# Mutating a minibinder against a DUF7673 protein

The target is a DUF7673 domain-containing protein from Pseudomonadota.

Target sequence: MSLIPDHGGELEGMRRRKSESTAKGGKAFLRLLSLAEAGDSGQHHTVARFIASTYKGQDFPYDLYNLRLVDVAIGDDMLTRLDALRWAQVDLHTLVTDGDQRIRAVLTRWDI

Starting binder: MSRRRFRSPELEAEFDREVRRRSPRGAFNWLVRQLGQAEDADEALDLISVFLEAQERRRREAS

A model of the two together, with the target as the first chain:
């Protein structure tokens, strides 16, 4: 056990939450991106618009009621992606192979 | 007049109660209403974080 006061425990707890949120956010983003690349429905259009808002530097999607238009699992991925924004250490698309190109292709596909 | 809500043990307890008493769709819709009442992005992000943690606690208890 550490001989250092519990302040180290608080910092380690925050570091763990930051790392977990970023990892979950990245995985959620990959799932959302895949849906927008292949899907052909209104909820996939909603996903593409969400991706566009987070890519264009908007920290908070203005279209929050549109979260109700998607399946719960997709909505949960959107929330998980937004949670990663509060830790804001890196843009999540930079952690994805060819993330910029993939996002731009999605924007073109959906005429955004 | 809406009062801004920040993360606190009281808010965490409220979210635990609300998430547990609702279906998954109901809890999600409830969260969306809370976000619509948020004063700014910082409040909204706090609410999202508290909600996701409440969902995680419910999942762990069910496993």
């Amino acid at each position: 056990m550490s001989l250092i006061p519990d302040h180290g425990g608080e910092l380690e707890g925050m570091r763990r939450r930051k790392s977990e949120s970023t990892a979950k956010g990245g995985k959620a983003f990959l799932r959302l991106l895949s849906l927008a690349e292949a899907g052909d429905s209104g909820q996939h259009h909603t996903v593409a618009r969400f991706i566009a808002s987070t890519y264009k530097g908007q920290d908070f999607p203005y279209d929050l009621y549109n979260l109700r238009l998607v399946d719960v699992a997709i909505g949960d991925d959107m929330l998980t992606r937004l949670d990663a924004l509060r830790w804001a250490q890196v843009d999540l698309h930079t952690l994805v192979t060819d993330g910029d190109q993939r996002i731009r292709a999605v924007l073109t596909r959906w005429d955004i | 007049m809406s009062r801004r809500r920040f993360r606190s043990p009281e808010l965490e307890a409220e979210f635990d109660r609300e998430v547990r008493r609702r279906s998954p769709r109901g809890a999600f819709n409830w969260l969306v209403r809370q976000l619509g009442q948020a004063e700014d992005a910082d409040e909204a992000l706090d609410l999202i974080s508290v909600f996701l943690e409440a969902q995680e606690r419910r999942r762990r208890e069910a496993s």

All structures and binding outcomes described here are computed predictions, not measurements.

## Binder helix 3 and target residues L79 to R86

The binder mutant D46E+L52H ranks worse than the starting design. Both positions lie in helix 3, where D46 forms a salt bridge with target R86 and L52 rests on target L79 and D83. Glutamate keeps the charge but lengthens the side chain, while histidine puts a polar ring beside a leucine. The mutant cannot be placed reliably on the target, and either mutation could be responsible.

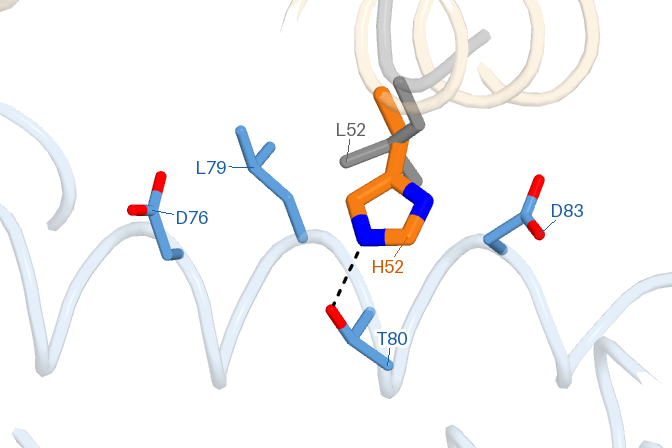
L52H is shown with target D76, L79, T80 and D83, with the old side chain in gray, the new one in orange and target residues in blue. Throughout, dashed lines are the polar contacts of just the one model drawn; the description keeps to bonds found in a majority of the models.

With L45W, predicted binding is greatly reduced. Binder L45, also in helix 3, only grazes target L82 and R86, which might suggest room for something larger. Yet the tryptophan mutant has no dependable binding geometry, perhaps because its broad, rigid ring does not fit the space.

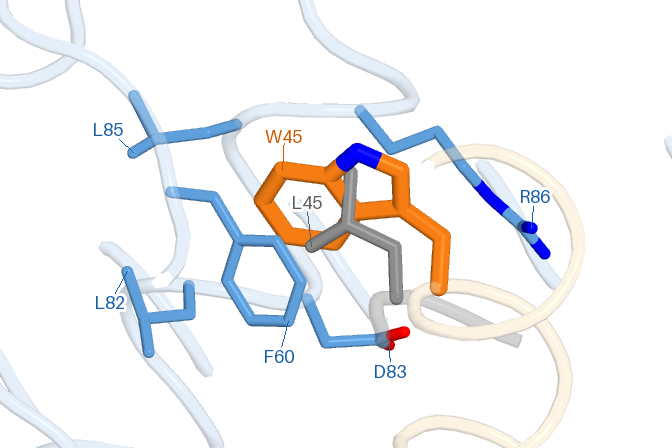
L45W is shown with target F60, L82, D83, L85 and R86.

L31M+L52D is predicted to destabilize the complex severely. Binder L31, in helix 2, and L52 both lie against target L79 in the starting design, but the mutant's placement is uncertain. Methionine is still hydrophobic, though more flexible. Aspartate would bring a negative charge close to both that leucine and the acidic target D83, making it the likelier cause, although the pair does not separate the two.

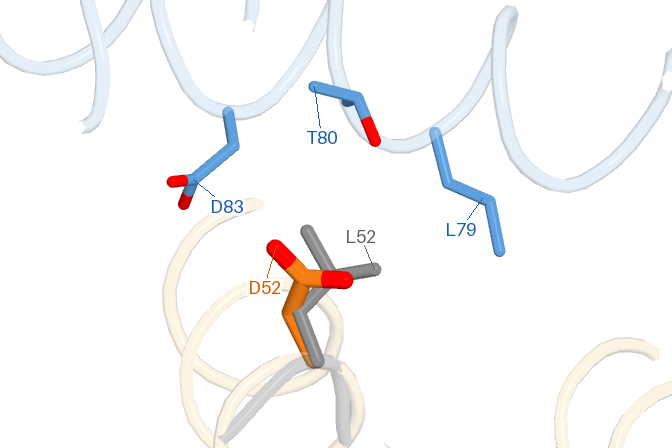
L52D, laid onto the earlier design's pose, is shown with target L79, T80 and D83.

Computed binding goes down sharply for F51M+E53D. In helix 3, binder F51 covers part of target L79, while E53 hardly reaches target R17. These mutations look conservative, yet no convincing arrangement of the complex remains. Methionine may be a poor substitute for the flat ring, and aspartate, which favors helices less than glutamate does, may weaken the helix.

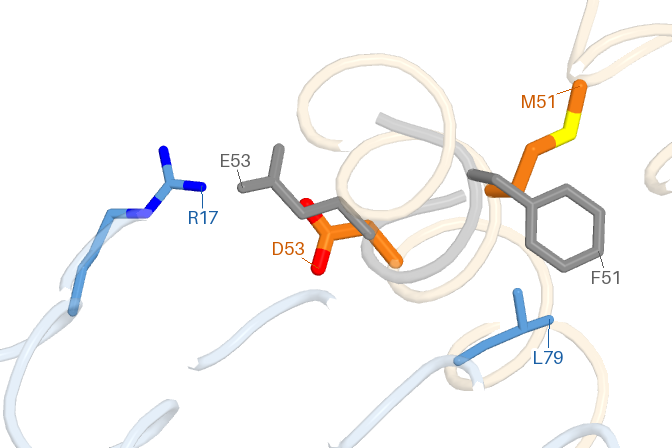
F51M+E53D is shown with target R17 and L79.

L45S has lower predicted affinity than the starting design. A small polar serine replaces the leucine near target L82 and R86, and the binder's position becomes uncertain. Leucine's light contacts do not explain this well. Since both a larger and a smaller residue fare worse, it may supply a useful amount of hydrophobic bulk or support its own helix.

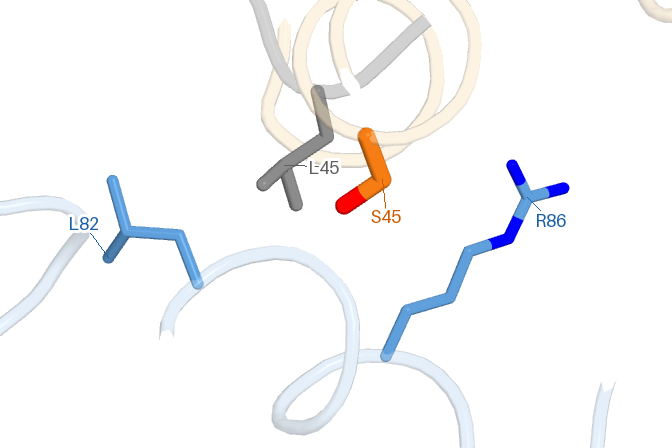
L45S is shown with target L82 and R86.

L45A+I48T ranks far worse. Binder I48, about a helical turn beyond L45, nestles against target L79 and L82. Both mutations remove nonpolar surface, and threonine adds a hydroxyl group where the target offers leucines. This plausibly explains why no reliable complex emerges, though the share of each mutation is unknown.

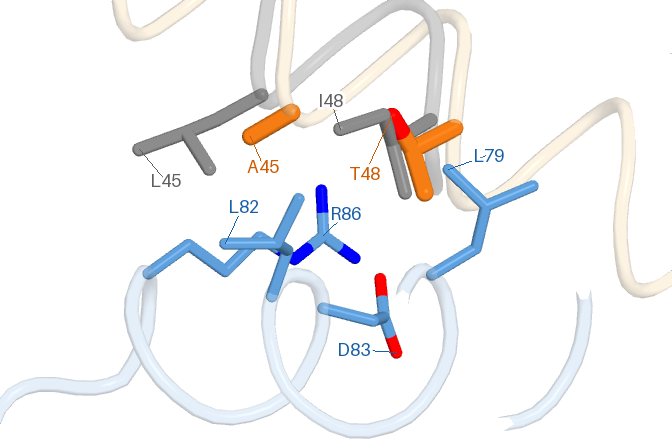
L45A+I48T is shown with target L79, L82, D83 and R86.

## Binder helix 2 and target residues L64 to L79

Predicted binding is reduced by F28L+L31Y. In the starting design, binder F28 spreads over target L67, G75 and L79, with L31 also touching L79. The mutant shrinks one side chain and enlarges its neighbor, and it cannot be positioned with confidence. The redistributed bulk may fit this surface poorly. The starting design is still the running best.

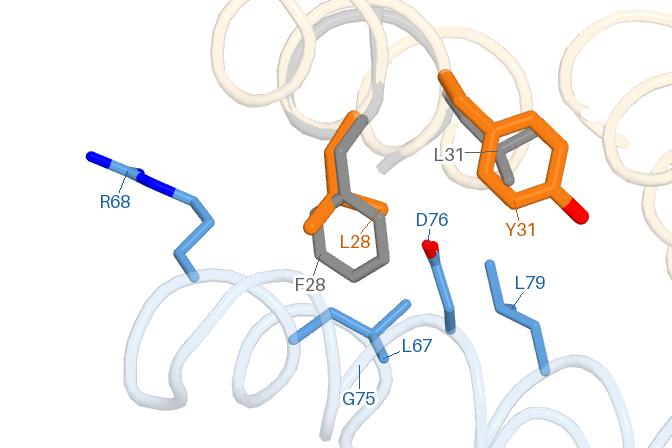
F28L+L31Y is shown with target L67, R68, G75, D76 and L79.

With L35F, predicted binding is improved. Leucine at this helix 2 position contacts target L64, whereas phenylalanine reaches both L64 and L67. Binder L45 also gains a contact with target F60. The larger ring probably fills out this hydrophobic patch, and because the mutation stands alone, the gain can be assigned to it. L35F is carried forward in the new running best.

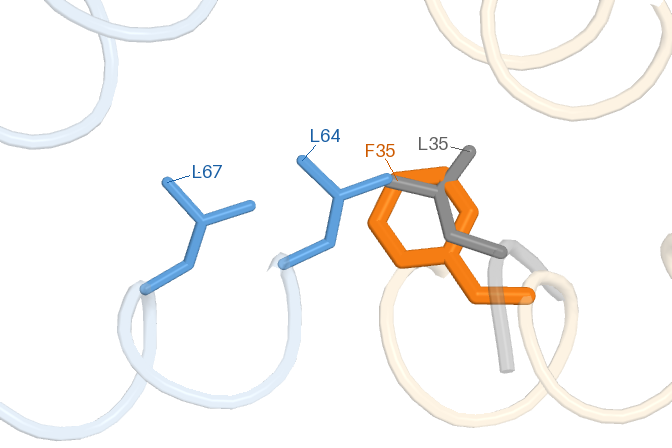
L35F is shown with target L64 and L67.

P24K+A41G has much lower predicted affinity than the running best. Position 24, in binder helix 2, touches target V72 as either proline or lysine. In helix 3, A41 sits against target F60, but glycine scarcely touches that ring. Losing the methyl group is the visible change in contacts. Both mutations also loosen the backbone, which may add to the cost.

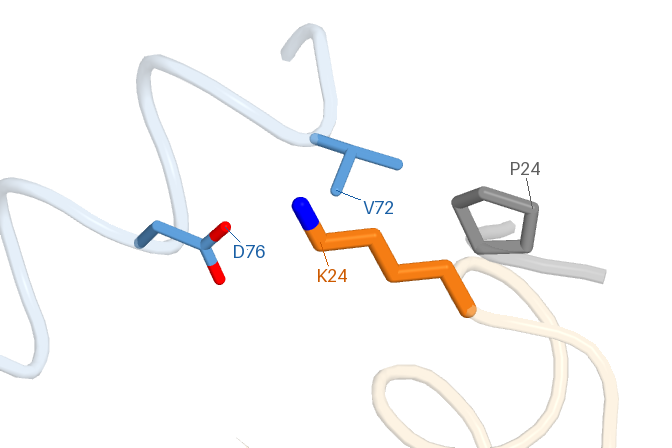
P24K is shown with target V72 and D76.

F28Q+F51Y is predicted to stabilize the complex. In the running best, binder F28 lies across target V72, G75, D76 and L79. Glutamine instead touches target L67 and hydrogen bonds to target D76 and the backbone of V72. Tyrosine at binder position 51 keeps a ring on target L79 while its hydroxyl bonds to D76. Elsewhere, binder R25 gains a hydrogen bond to the backbone of target L67, and binder V32 loses contact with target R68.

A carboxylate covered by a binder gives up water, so supplying target D76 with hydrogen bond donors is a plausible source of the gain. Neither mutation can take the credit alone, and both join L35F in the running best.

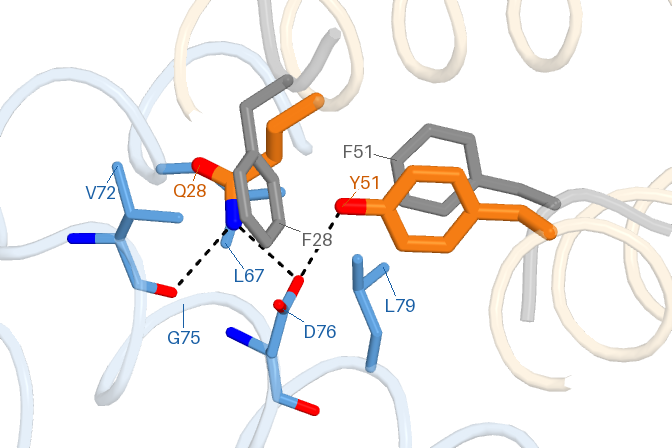
F28Q+F51Y is shown with target L67, V72, G75, D76 and L79.

## Around target L79 and V72

Computed binding goes down with I48N+E53L. Asparagine at binder position 48 still touches target L79 and bonds to its backbone, but it loses isoleucine's contact with target L82. Binder E53 only brushes target R17, and leucine there finds no lasting partner. Binder Q55 gains a hydrogen bond to target D76, but binder Q28 leaves target L67 and binder R4 approaches the like-charged target R86. As with the mutant containing I48T, a polar residue may be a poor exchange for hydrophobic coverage, though neither mutant isolates position 48.

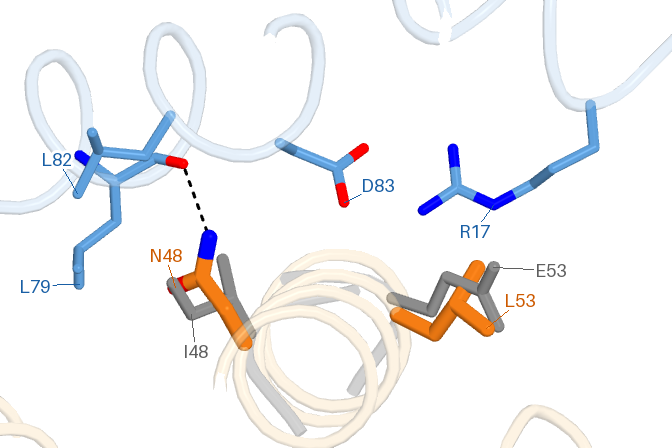
I48N+E53L is shown with target R17, L79, L82 and D83.

L31K+Q55E ranks far worse than the running best. Binder L31 lies on target L79, and Q55, in helix 3, is just within reach of target D76. The mutant has no trustworthy placement. Lysine would put a charge against the leucine, and glutamate would put one acid near another, so either could be costly.

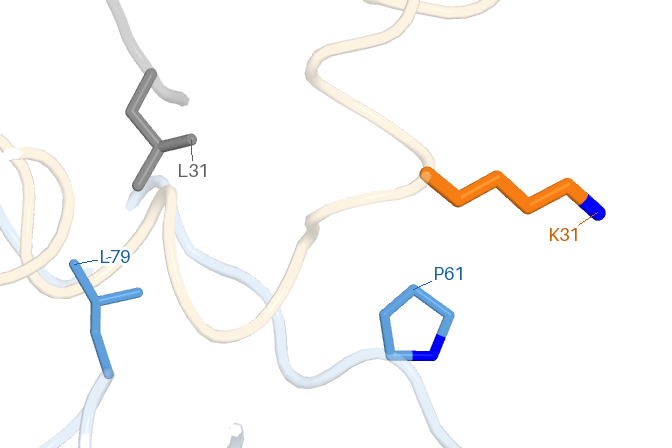
L31K, laid onto the earlier design's pose, is shown with target P61 and L79.

Predicted affinity is lower for P24V. Proline makes only glancing contact with target V72 in the running best, and valine sits against it more fully, so the contacts do not explain the result. Proline is replaced in the P24K mutant too, and its rigidity may help shape this part of binder helix 2.

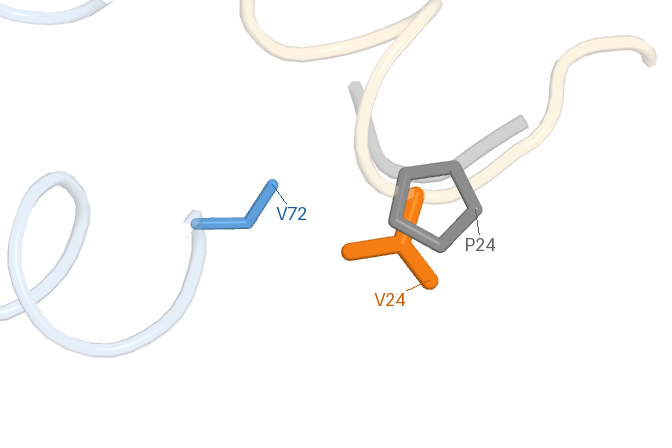
P24V is shown with target V72.

Q28W+L52D greatly reduces predicted binding. The mutant replaces the glutamine that bonds to target D76 and the V72 backbone with a bulky ring, and again puts aspartate where binder L52 meets target L79 and D83. Its position on the target is unresolved. Both mutants containing L52D fare very badly, which casts suspicion on the aspartate and leaves tryptophan's own effect unclear.

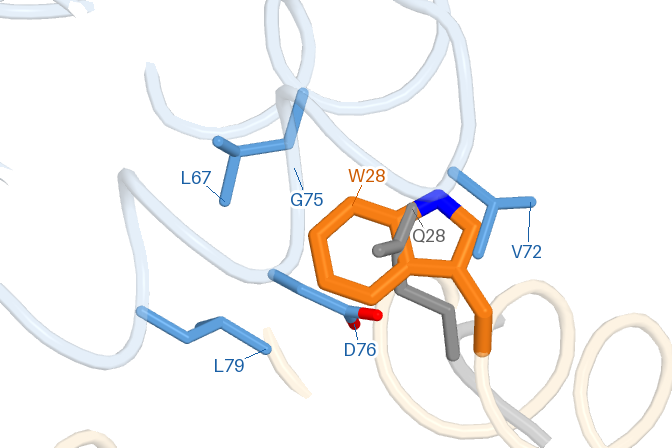
Q28W is shown with target L67, V72, G75, D76 and L79.

## Target D76 and the edges of the site

A41Q+Q55R has higher predicted affinity than the running best. Glutamine at binder position 41 keeps alanine's contact with target F60 and adds a hydrogen bond to the backbone of target D59, in the same loop. At binder position 55, arginine turns a marginal contact with target D76 into a salt bridge. Binder Q28 also gains a contact with target G75. Each longer side chain reaches a complementary polar partner, so both may contribute, and both are carried into the new running best.

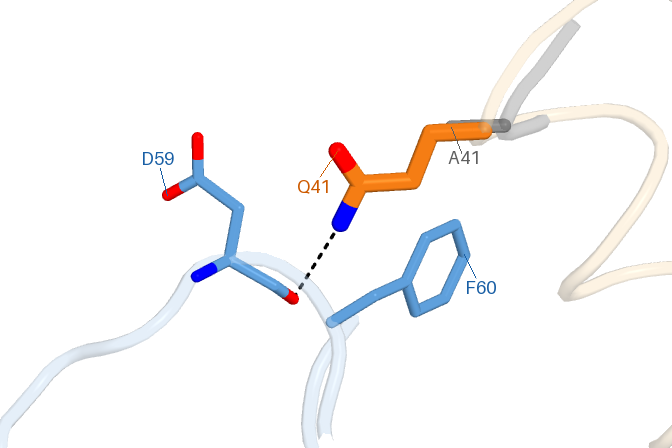
A41Q is shown with target D59 and F60.

Q28H ranks worse than this running best. Histidine still touches target V72 and G75 and bonds to D76, but it lacks glutamine's contact with target L67 and its hydrogen bond to the V72 backbone. Binder Y51 also loses its bond to target D76, and binder L52 its contact with target T80. Binder R7 moves away from the like-charged target R17, evidently without making up for these losses. The flexible amide seems to serve this polar network better than a rigid ring does.

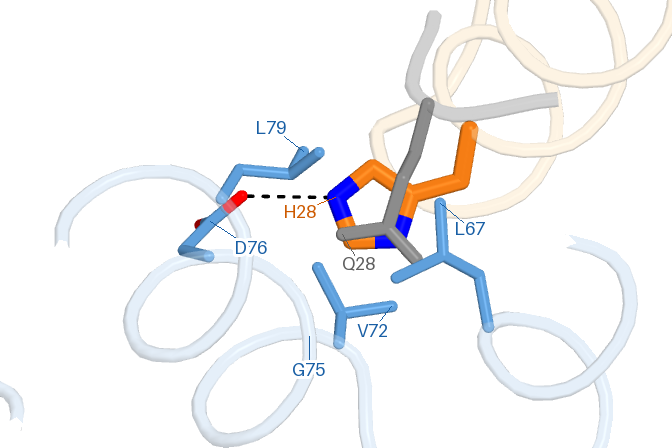
Q28H is shown with target L67, V72, G75, D76 and L79.

R25W+A44K is predicted to destabilize the complex. Binder R25, in helix 2, rests on target V72 and hydrogen bonds to the backbone at target L67 and V70. Tryptophan keeps only the V72 contact. In helix 3, lysine largely loses the contact that binder A44 makes with target F60, and binder V32 also parts from target Y65. The losses at either mutated position could account for the result.

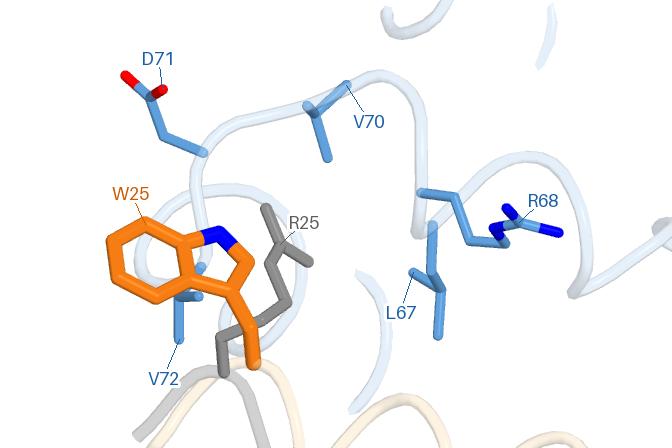
R25W+A44K is shown with target L67, R68, V70, D71 and V72.

## The interface as a whole

The best design overall is F28Q+L35F+A41Q+F51Y+Q55R, which ranks far better than the starting design and has a confidently predicted interface.

Final binder: MSRRRFRSPELEAEFDREVRRRSPRGAQNWLVRQFGQAEDQDEALDLISVYLEARERRRREAS

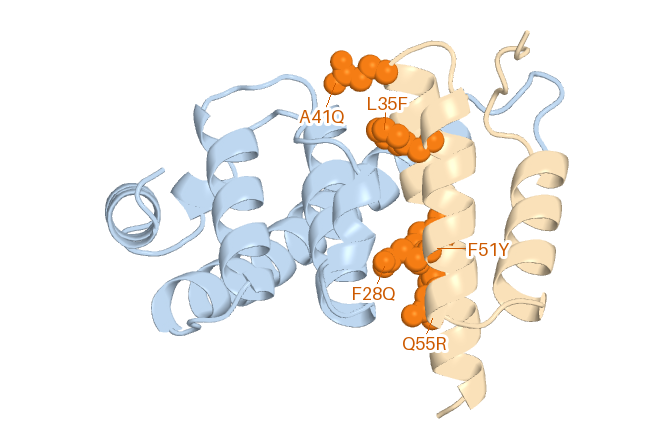
The whole final complex is shown with the target in pale blue, the binder in pale orange and the side chains that differ from the start as orange spheres.

The predictions favor hydrophobic cover for the target's exposed nonpolar residues. Binder L31, I48, Y51 and L52 surround target L79, with I48 also reaching L82. In the final complex, binder V32 meets target L64 and Y65, the aromatic F35 spans target F60 and L64, and binder Q41, A44 and L45 complete the cover of F60. Leucine is preferred at position 45 over the larger and smaller residues tried.

Around target D76, the predictions favor hydrogen bond donors and positive charge, supplied by binder Q28, Y51, R55 and R59. They also favor long polar side chains that reach the target's backbone: binder R25 at L67 and V70, Q28 at V72 and Q41 at D59. Binder D46 offers an acid to target R86.

The modelled results argue against polar or charged replacements at binder positions 31, 48 and 52, and against new acids near target D76 or D83, although this evidence comes from paired mutations. They also discourage replacing binder P24, thinning the cover of target F60, or exchanging the backbone hydrogen bonds of binder R25 and Q28 for rings.